# Binder design against the flagellar protein FlbD, one substitution at a time

The target is the flagellar protein FlbD; the sequence shown may be only one domain of it.

Target sequence: MIEVTKLNGSTILINAELIESVEETPDTVLSFVTGKKLIVKESRQEVKNLVILYKREIMTTGLPWLAKE

Starting binder, the first reference: SNPNEPYEAIVFVRKPSGKIEEVGTVAGKSLNQLRRRLIRFARKRGFLSADEIVDAVIAEMEARGIKEVDILFNAAPQ

Folding the sequences together gives this model.
Amino acid sequence: MIEVTKLNGSTILINAELIESVEETPDTVLSFVTGKKLIVKESRQEVKNLVILYKREIMTTGLPWLAKE
Amino acid sequence: SNPNEPYEAIVFVRKPSGKIEEVGTVAGKSLNQLRRRLIRFARKRGFLSADEIVDAVIAEMEARGIKEVDILFNAAPQ
Repeated sequence: MIEVTKLNGSTILINAELIESVEETPDTVLSFVTGKKLIVKESRQEVKNLVILYKREIMTTGLPWLAKE
Repeated sequence: SNPNEPYEAIVFVRKPSGKIEEVGTVAGKSLNQLRRRLIRFARKRGFLSADEIVDAVIAEMEARGIKEVDILFNAAPQ
């Protein structure tokens, strides 16, 4: 999950797999695979970094379920 | 959002085809109420790993102090 900040200052937790694209023109807009759009305060690069950290986290923690079986 | 139920989840599902759809909204007055309603919502629809996904997401919301989530489940094959 990634944490992003809406323009009103409230935060929302989002499954990064929902995100199709991120554009900054000049507001950062997350476009969901469903057609939903969300404007966030984070820059395009900050969102990219959050998604990268999420993907690294699931690669390392997603494997622990195999070790527990 | 409802001020009496500030905890809110927008629910998405990945179909067996791979297509993702928004399928509903669940709200609660607390994280515990949101958790129970999300589990019920997901179990009623047969979503895979429903309890595990909900418990992990609620724990992360609590740890970060976040009241809103866009949560993704996987549909079971028919």

Nothing here has been measured: the structures are modelled, and each outcome is an in silico prediction of binding, taken from how a model scores the interface.

## Trial 1: L72F

The substitution puts phenylalanine in place of Leu72, on the binder's third strand. It strongly underperforms the reference in silico, so the starting design stays in place. In the reference, Leu72 packs against the target's Asn15 and Leu18. With Phe72, the model no longer settles on a reliable placement for the binder, so there are no new contacts to compare. A likely reason is size: the aromatic ring is bulkier than leucine's side chain and may not fit the same space.

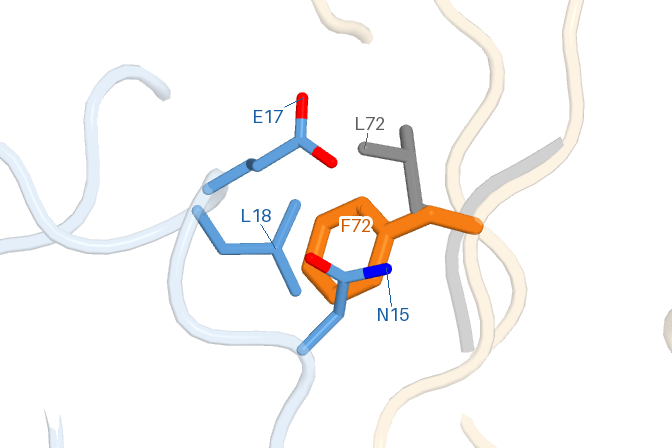
Close-up of L72F laid onto the earlier design's pose, with the old side chain in gray, the new one in orange, and the target's Asn15, Glu17 and Leu18 in blue. Throughout, dashed lines are the polar contacts of just the one model drawn; the text goes by what most predictions agree on, which may be fewer bonds.

## Trial 2: E68N

Here Glu68, also on the third strand, becomes asparagine. The change is predicted to be severely damaging, and the reference is kept. Glu68 forms a salt bridge with the target's Lys6 and packs on its Ile12, while its backbone hydrogen-bonds with the backbone of the target's Leu13. Asn68 yields no dependable complex. Asparagine is polar but uncharged, so it can't replace the salt bridge to Lys6, and that loss probably contributes.

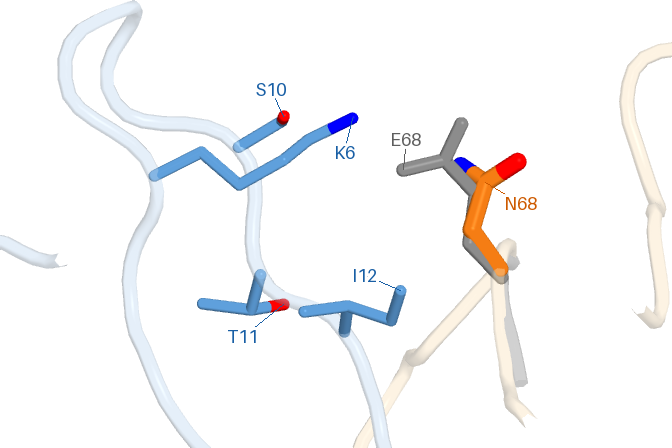
Close-up of E68N laid onto the earlier design's pose, with the target's Lys6, Ser10, Thr11 and Ile12.

## Trial 3: E22M

This substitution swaps the acidic Glu22, on the binder's second strand, for methionine. By the score it is far inferior to the reference, which carries on unchanged. That is a large effect for a residue whose only listed contact in the reference is a marginal one with the target's Thr34. The model finds no convincing bound arrangement with Met22. The change removes a negative charge and adds a hydrophobic side chain, but the contacts don't show why that should matter so much.

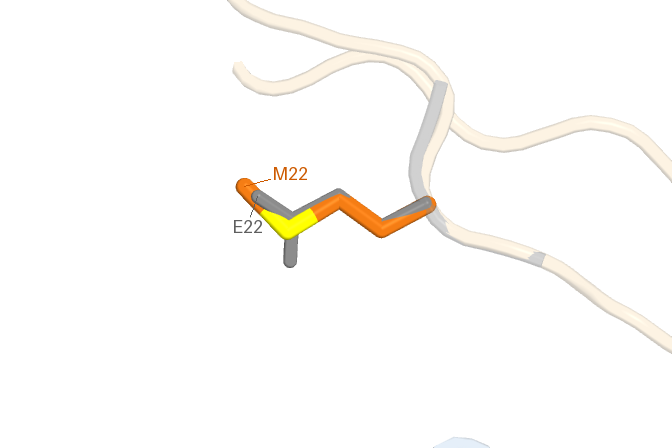
Close-up of E22M laid onto the earlier design's pose, with no target residue close enough to be drawn.

## Trial 4: F12L

Phe12, on the first strand, is replaced by leucine. The substitution is predicted to impair binding badly, and the reference doesn't move. Phe12 packs on three target residues: Leu18, Phe32 and Thr34. With Leu12, the predicted complex loses its definition and those contacts can't be traced. Leucine is still hydrophobic, so greasiness alone doesn't seem to be enough here. The inference is that the position depends on the size and flat shape of the aromatic ring.

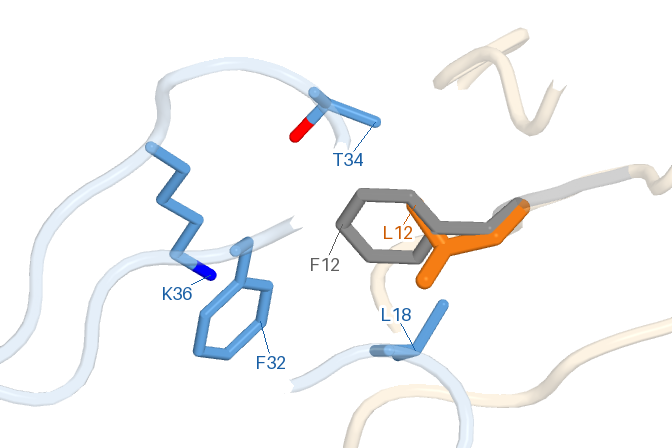
Close-up of F12L laid onto the earlier design's pose, with the target's Leu18, Phe32, Thr34 and Lys36.

## Trial 5: L72N

Position 72 comes up again, this time with asparagine in place of leucine. The variant falls far behind the reference in silico and is dropped. The side chain at stake is the one that packs on the target's Asn15 and Leu18, and again no trustworthy pose emerges. Asparagine is smaller than phenylalanine but polar, so it offers little to a hydrophobic neighbour such as Leu18. Taken with L72F, this suggests that both leucine's size and its hydrophobic character count.

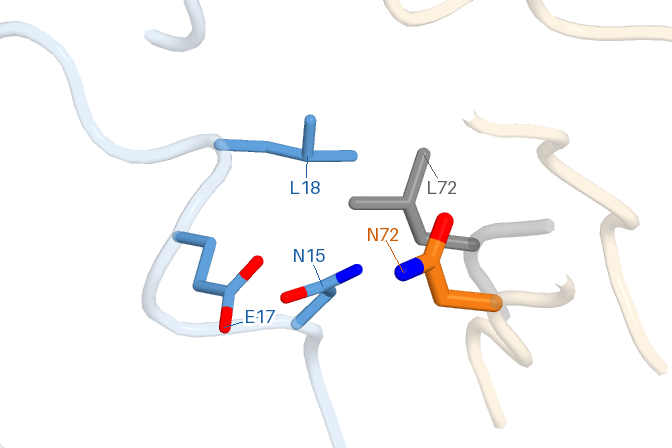
Close-up of L72N, with the target's Asn15, Glu17 and Leu18.

## Trial 6: I20A

Ile20, on the second strand, is cut back to alanine. This is predicted to be highly damaging, and the reference remains as it was. Ile20 packs against the target's Val33, one hydrophobic side chain against another. Ala20 keeps the hydrophobic character but has only a single methyl group to offer, and the model can't place the variant with confidence. Lost bulk against Val33 is the simplest explanation.

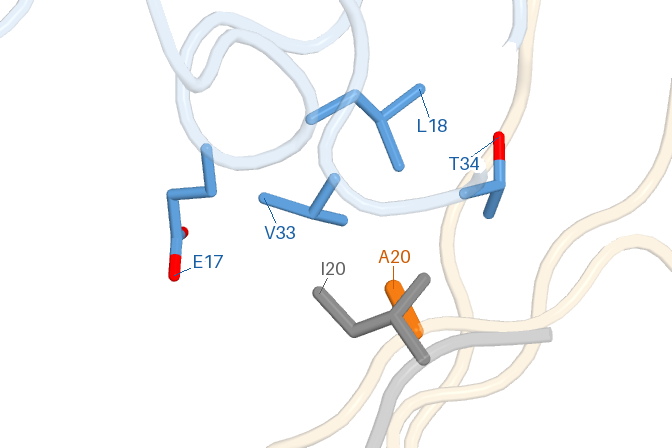
Close-up of I20A laid onto the earlier design's pose, with the target's Glu17, Leu18, Val33 and Thr34.

## Trial 7: F12M

Phe12 is tested a second time, now as methionine. The result is again far inferior by the score, and the reference holds. Methionine is longer than leucine and quite flexible, yet it doesn't rescue the position: the contacts that Phe12 makes with the target's Leu18, Phe32 and Thr34 have no reliable counterpart in the variant. Two hydrophobic but non-aromatic replacements have now failed in the predictions, which fits the idea that the ring itself matters.

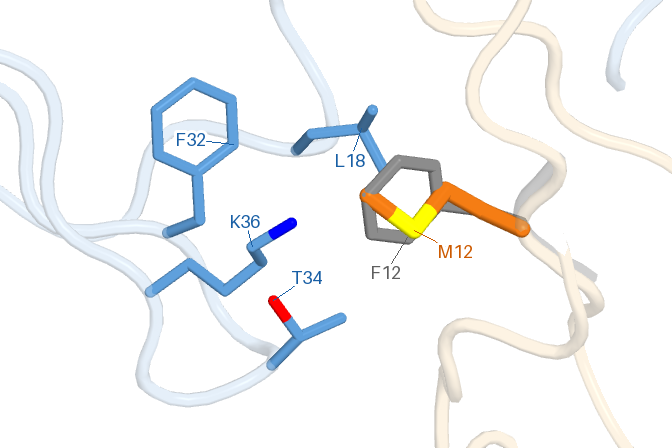
Close-up of F12M, with the target's Leu18, Phe32, Thr34 and Lys36.

## Trial 8: E68Y

Glu68 is exchanged for tyrosine. The substitution greatly underperforms the reference, which is retained. Tyrosine could in principle pack on the target's Ile12, as Glu68 does, but it carries no negative charge to pair with Lys6. No well-defined complex is predicted. Asparagine and tyrosine differ widely in size and share the loss of that charge, so the salt bridge is the likeliest common factor.

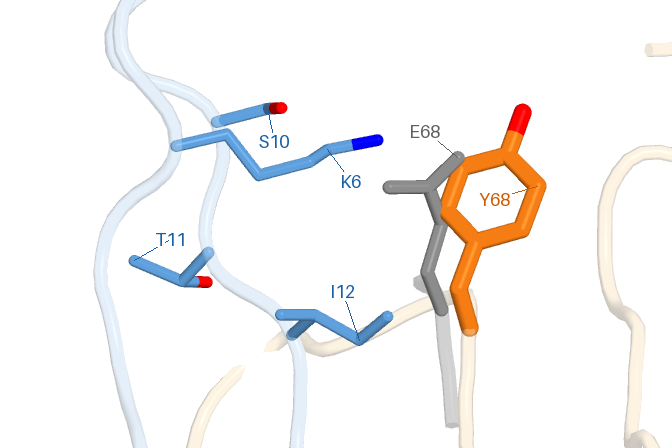
Close-up of E68Y, with the target's Lys6, Ser10, Thr11 and Ile12.

## Trial 9: E60Y

Glu60, on the binder's second helix, becomes tyrosine. Binding is predicted to suffer heavily, so the reference stands. Glu60 packs on the target's Met1 and Leu13 and has no listed salt bridge. Since both neighbours are hydrophobic, an aromatic side chain might look like a reasonable partner for them, yet the model reaches no firm pose with Tyr60. The added bulk may be hard to accommodate, though the contacts alone don't settle it.

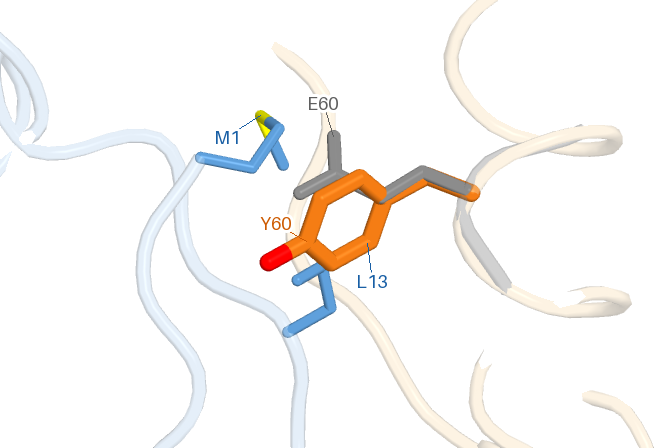
Close-up of E60Y laid onto the earlier design's pose, with the target's Met1 and Leu13.

## Trial 10: E60Q

The same glutamate is now replaced by glutamine. This too is far inferior to the reference by the score, and it isn't carried forward. Glutamine has nearly the same size and shape as glutamate, so bulk can't explain this outcome. What changes is the charge, which is also lost in E60Y. Even so, the reference shows Glu60 only packing on the target's Met1 and Leu13, with no charged partner, so the contacts leave the size of the drop unexplained.

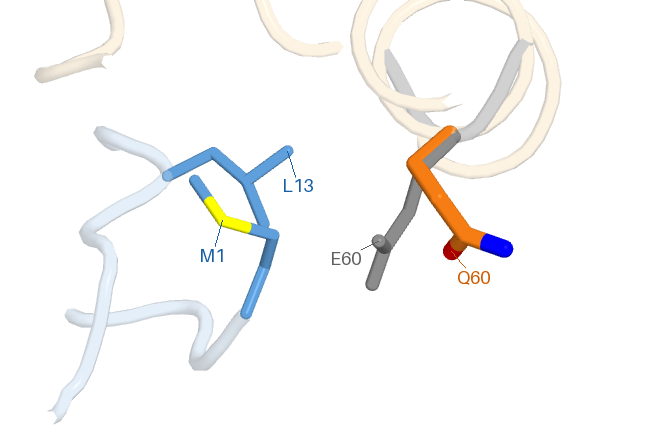
Close-up of E60Q laid onto the earlier design's pose, with the target's Met1 and Leu13.

## Trial 11: V69I

Val69, on the third strand, is enlarged to isoleucine. Despite being such a conservative change, it is predicted to be strongly damaging, and the reference stays. Val69 packs on the target's Leu13. Isoleucine is equally hydrophobic in kind and only one carbon larger, but no credible pose comes out of the model. Tight space around this side chain would account for that, though it remains an inference.

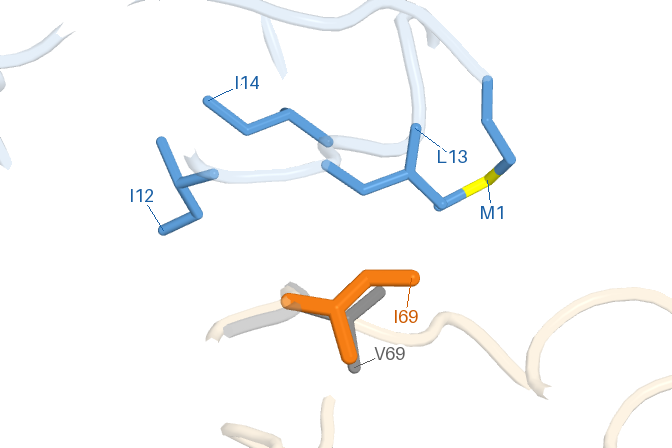
Close-up of V69I laid onto the earlier design's pose, with the target's Met1, Ile12, Leu13 and Ile14.

## Trial 12: V69T

Val69 is replaced by threonine, which is close to valine in size but carries a hydroxyl group. It is predicted to impair binding, plainly though less drastically than V69I, so the reference is kept. This time the complex can be examined. Thr69 has only marginal contacts with the target's Met1, Ile12 and Leu13, where Val69 packs firmly on Leu13. Elsewhere, Ile20 and Asp70 gain packing on the target's Leu18, but Phe12 and Asp70 both lose theirs on Phe32, and Asp70 loses a backbone hydrogen bond with Asn15. The hydroxyl's polarity probably suits Leu13 less well than valine's methyl group.

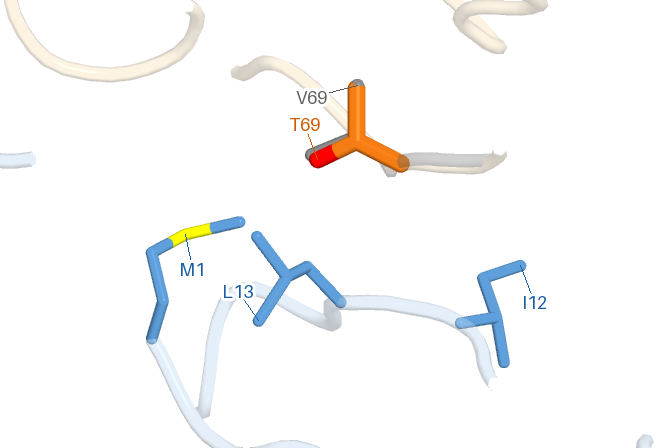
Close-up of V69T, with the target's Met1, Ile12 and Leu13.

## Trial 13: I10T

Ile10, on the first strand, is changed to threonine. The variant outperforms the reference in silico and becomes the new reference. The contacts say little about why: Ile10 sits at the edge of the interface, only just reaching the target's Lys36, and Thr10 does the same. A polar side chain may be more at ease than a hydrophobic one beside a charged lysine, but nothing in the listed contacts confirms it.

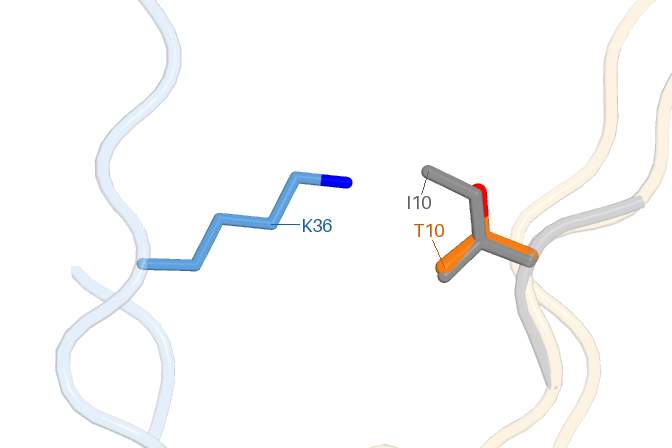
Close-up of I10T, with the target's Lys36.

## Trial 14: D70Y

With Thr10 in place, Asp70 on the third strand becomes tyrosine. The substitution is predicted to be advantageous, and the design carrying both changes is now the reference. Asp70 forms a salt bridge with the target's Lys36, packs on Ile14 and Phe32, and makes backbone hydrogen bonds with Leu13 and Asn15. Tyr70 gives up the salt bridge but keeps the backbone bonds and the packing, and it adds packing on Ile12 and Lys36. Ile20 also gains contact with the target's Leu18, while Phe12 loses its contact with Phe32. The likely gain is the large aromatic surface, set among mostly hydrophobic target residues.

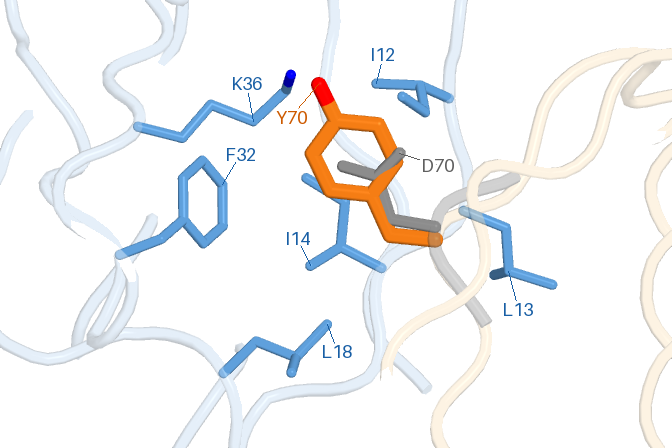
Close-up of D70Y, with the target's Ile12, Leu13, Ile14, Leu18, Phe32 and Lys36.

## Trial 15: N74M

Asn74, near the end of the third strand, is replaced by methionine. It is predicted to be tolerated, scoring about level with the reference, which isn't replaced. Neither Asn74 nor Met74 has a lasting contact with the target. A change from polar to hydrophobic therefore has little to act on, which agrees with the flat result.

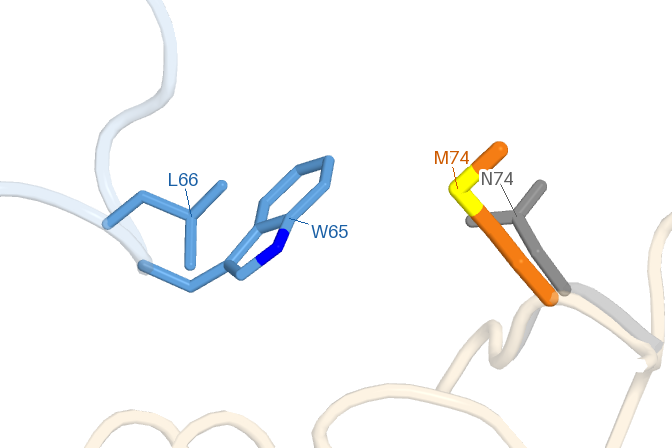
Close-up of N74M, with the target's Trp65 and Leu66.

## Trial 16: I66H

Ile66, in the loop before the third strand, becomes histidine. The variant is inferior to the reference by the score and is set aside. Ile66 packs on the target's Glu3, Thr11, Ile12 and Leu13. His66 gains hydrogen bonds to Glu3 and Thr11 but packs only on Glu3 and Leu13. The neighbouring Arg64 also loses its packing on those same two residues. The new polar contacts apparently don't make up for the packing lost.

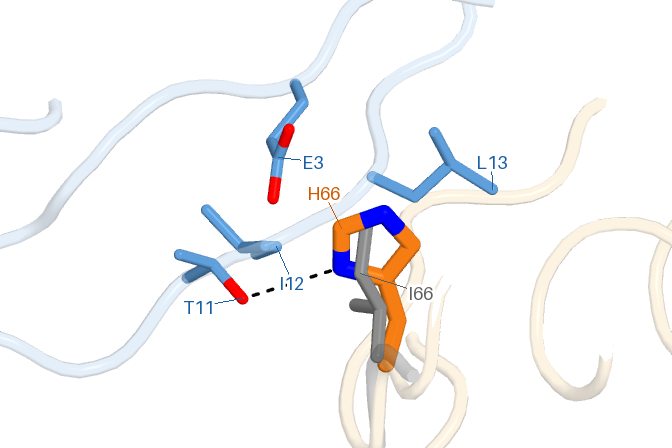
Close-up of I66H, with the target's Glu3, Thr11, Ile12 and Leu13.

## Trial 17: I66T

Threonine now takes the place of Ile66. In silico it roughly matches the reference, which stays put. Thr66 still packs on the target's Glu3 and Leu13 but gives up Thr11 and Ile12. Other binder residues pick up contacts: Val57 and Val69 on Met1, and Met61 on Leu13. These gains may offset the loss. Unlike in I66H, no loss of Arg64's packing is seen.

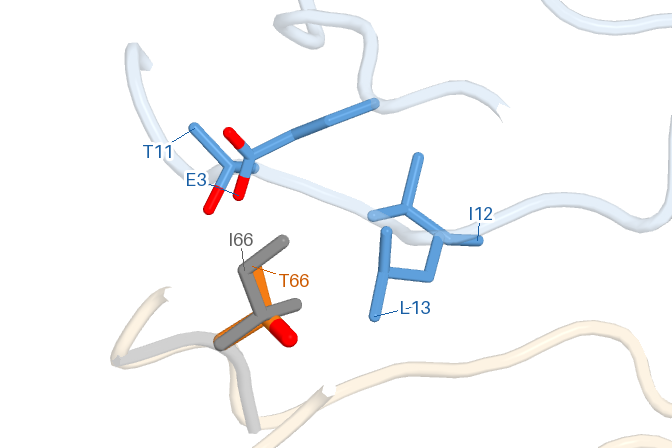
Close-up of I66T, with the target's Glu3, Thr11, Ile12 and Leu13.

## Trial 18: E21V

Glu21, on the second strand, is changed to valine. The prediction is essentially neutral, and the reference is unchanged. Both glutamate and valine make only slight contact with the target's Thr34. With so little interaction before or after, swapping a charged side chain for a hydrophobic one would be expected to shift binding very little.

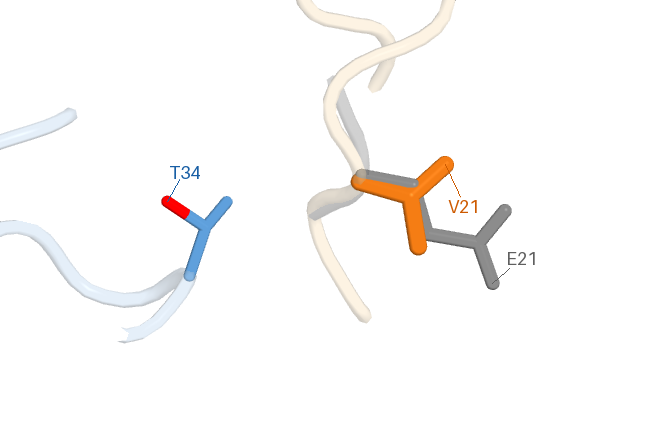
Close-up of E21V, with the target's Thr34.

## The final design

The overall best is the starting design with I10T and D70Y, and it is predicted to be far superior to the start, with a confidently modelled interface.

Final binder: SNPNEPYEATVFVRKPSGKIEEVGTVAGKSLNQLRRRLIRFARKRGFLSADEIVDAVIAEMEARGIKEVYILFNAAPQ

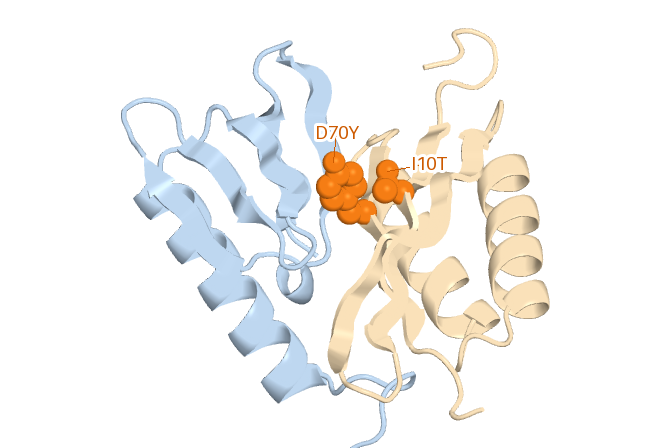
The whole final complex, with the target in pale blue, the binder in pale orange, and the side chains that differ from the start as orange spheres.

## What this target wants from a binder

The predictions favor a third strand that pairs with the target's backbone around Leu13 and Asn15 and places a specific side chain at each step. Position 68 wants glutamate, facing Lys6; both uncharged replacements fail. Position 69 wants valine, since isoleucine and threonine both lose ground. Position 70 favors tyrosine over aspartate, to cover Ile12, Ile14, Phe32 and Lys36. Position 72 wants leucine, neither larger and aromatic nor polar.

On the other strands, the predictions favor phenylalanine at 12, near Leu18 and Thr34, and isoleucine rather than alanine at 20, against Leu18 and Val33. Threonine is preferred to isoleucine at 10, for reasons the contacts leave open. Glutamate is best kept at 22, where the final model shows a salt bridge with Lys36, and at 60, although its contacts don't explain why. Arg14 and Arg64 pair with the target's Glu17 and Glu3; neither was varied, so their importance is inferred from contacts alone.

Position 66 accepts isoleucine or threonine, but histidine does worse. Positions 21 and 74 tolerate the one change tried at each, so they look like places to adjust other properties. The main things to avoid are removing the charge at 68, trimming or reshaping the hydrophobic side chains at 12, 20, 69 and 72, and assuming that a conservative swap is safe: V69I and E60Q are both small changes with large predicted penalties.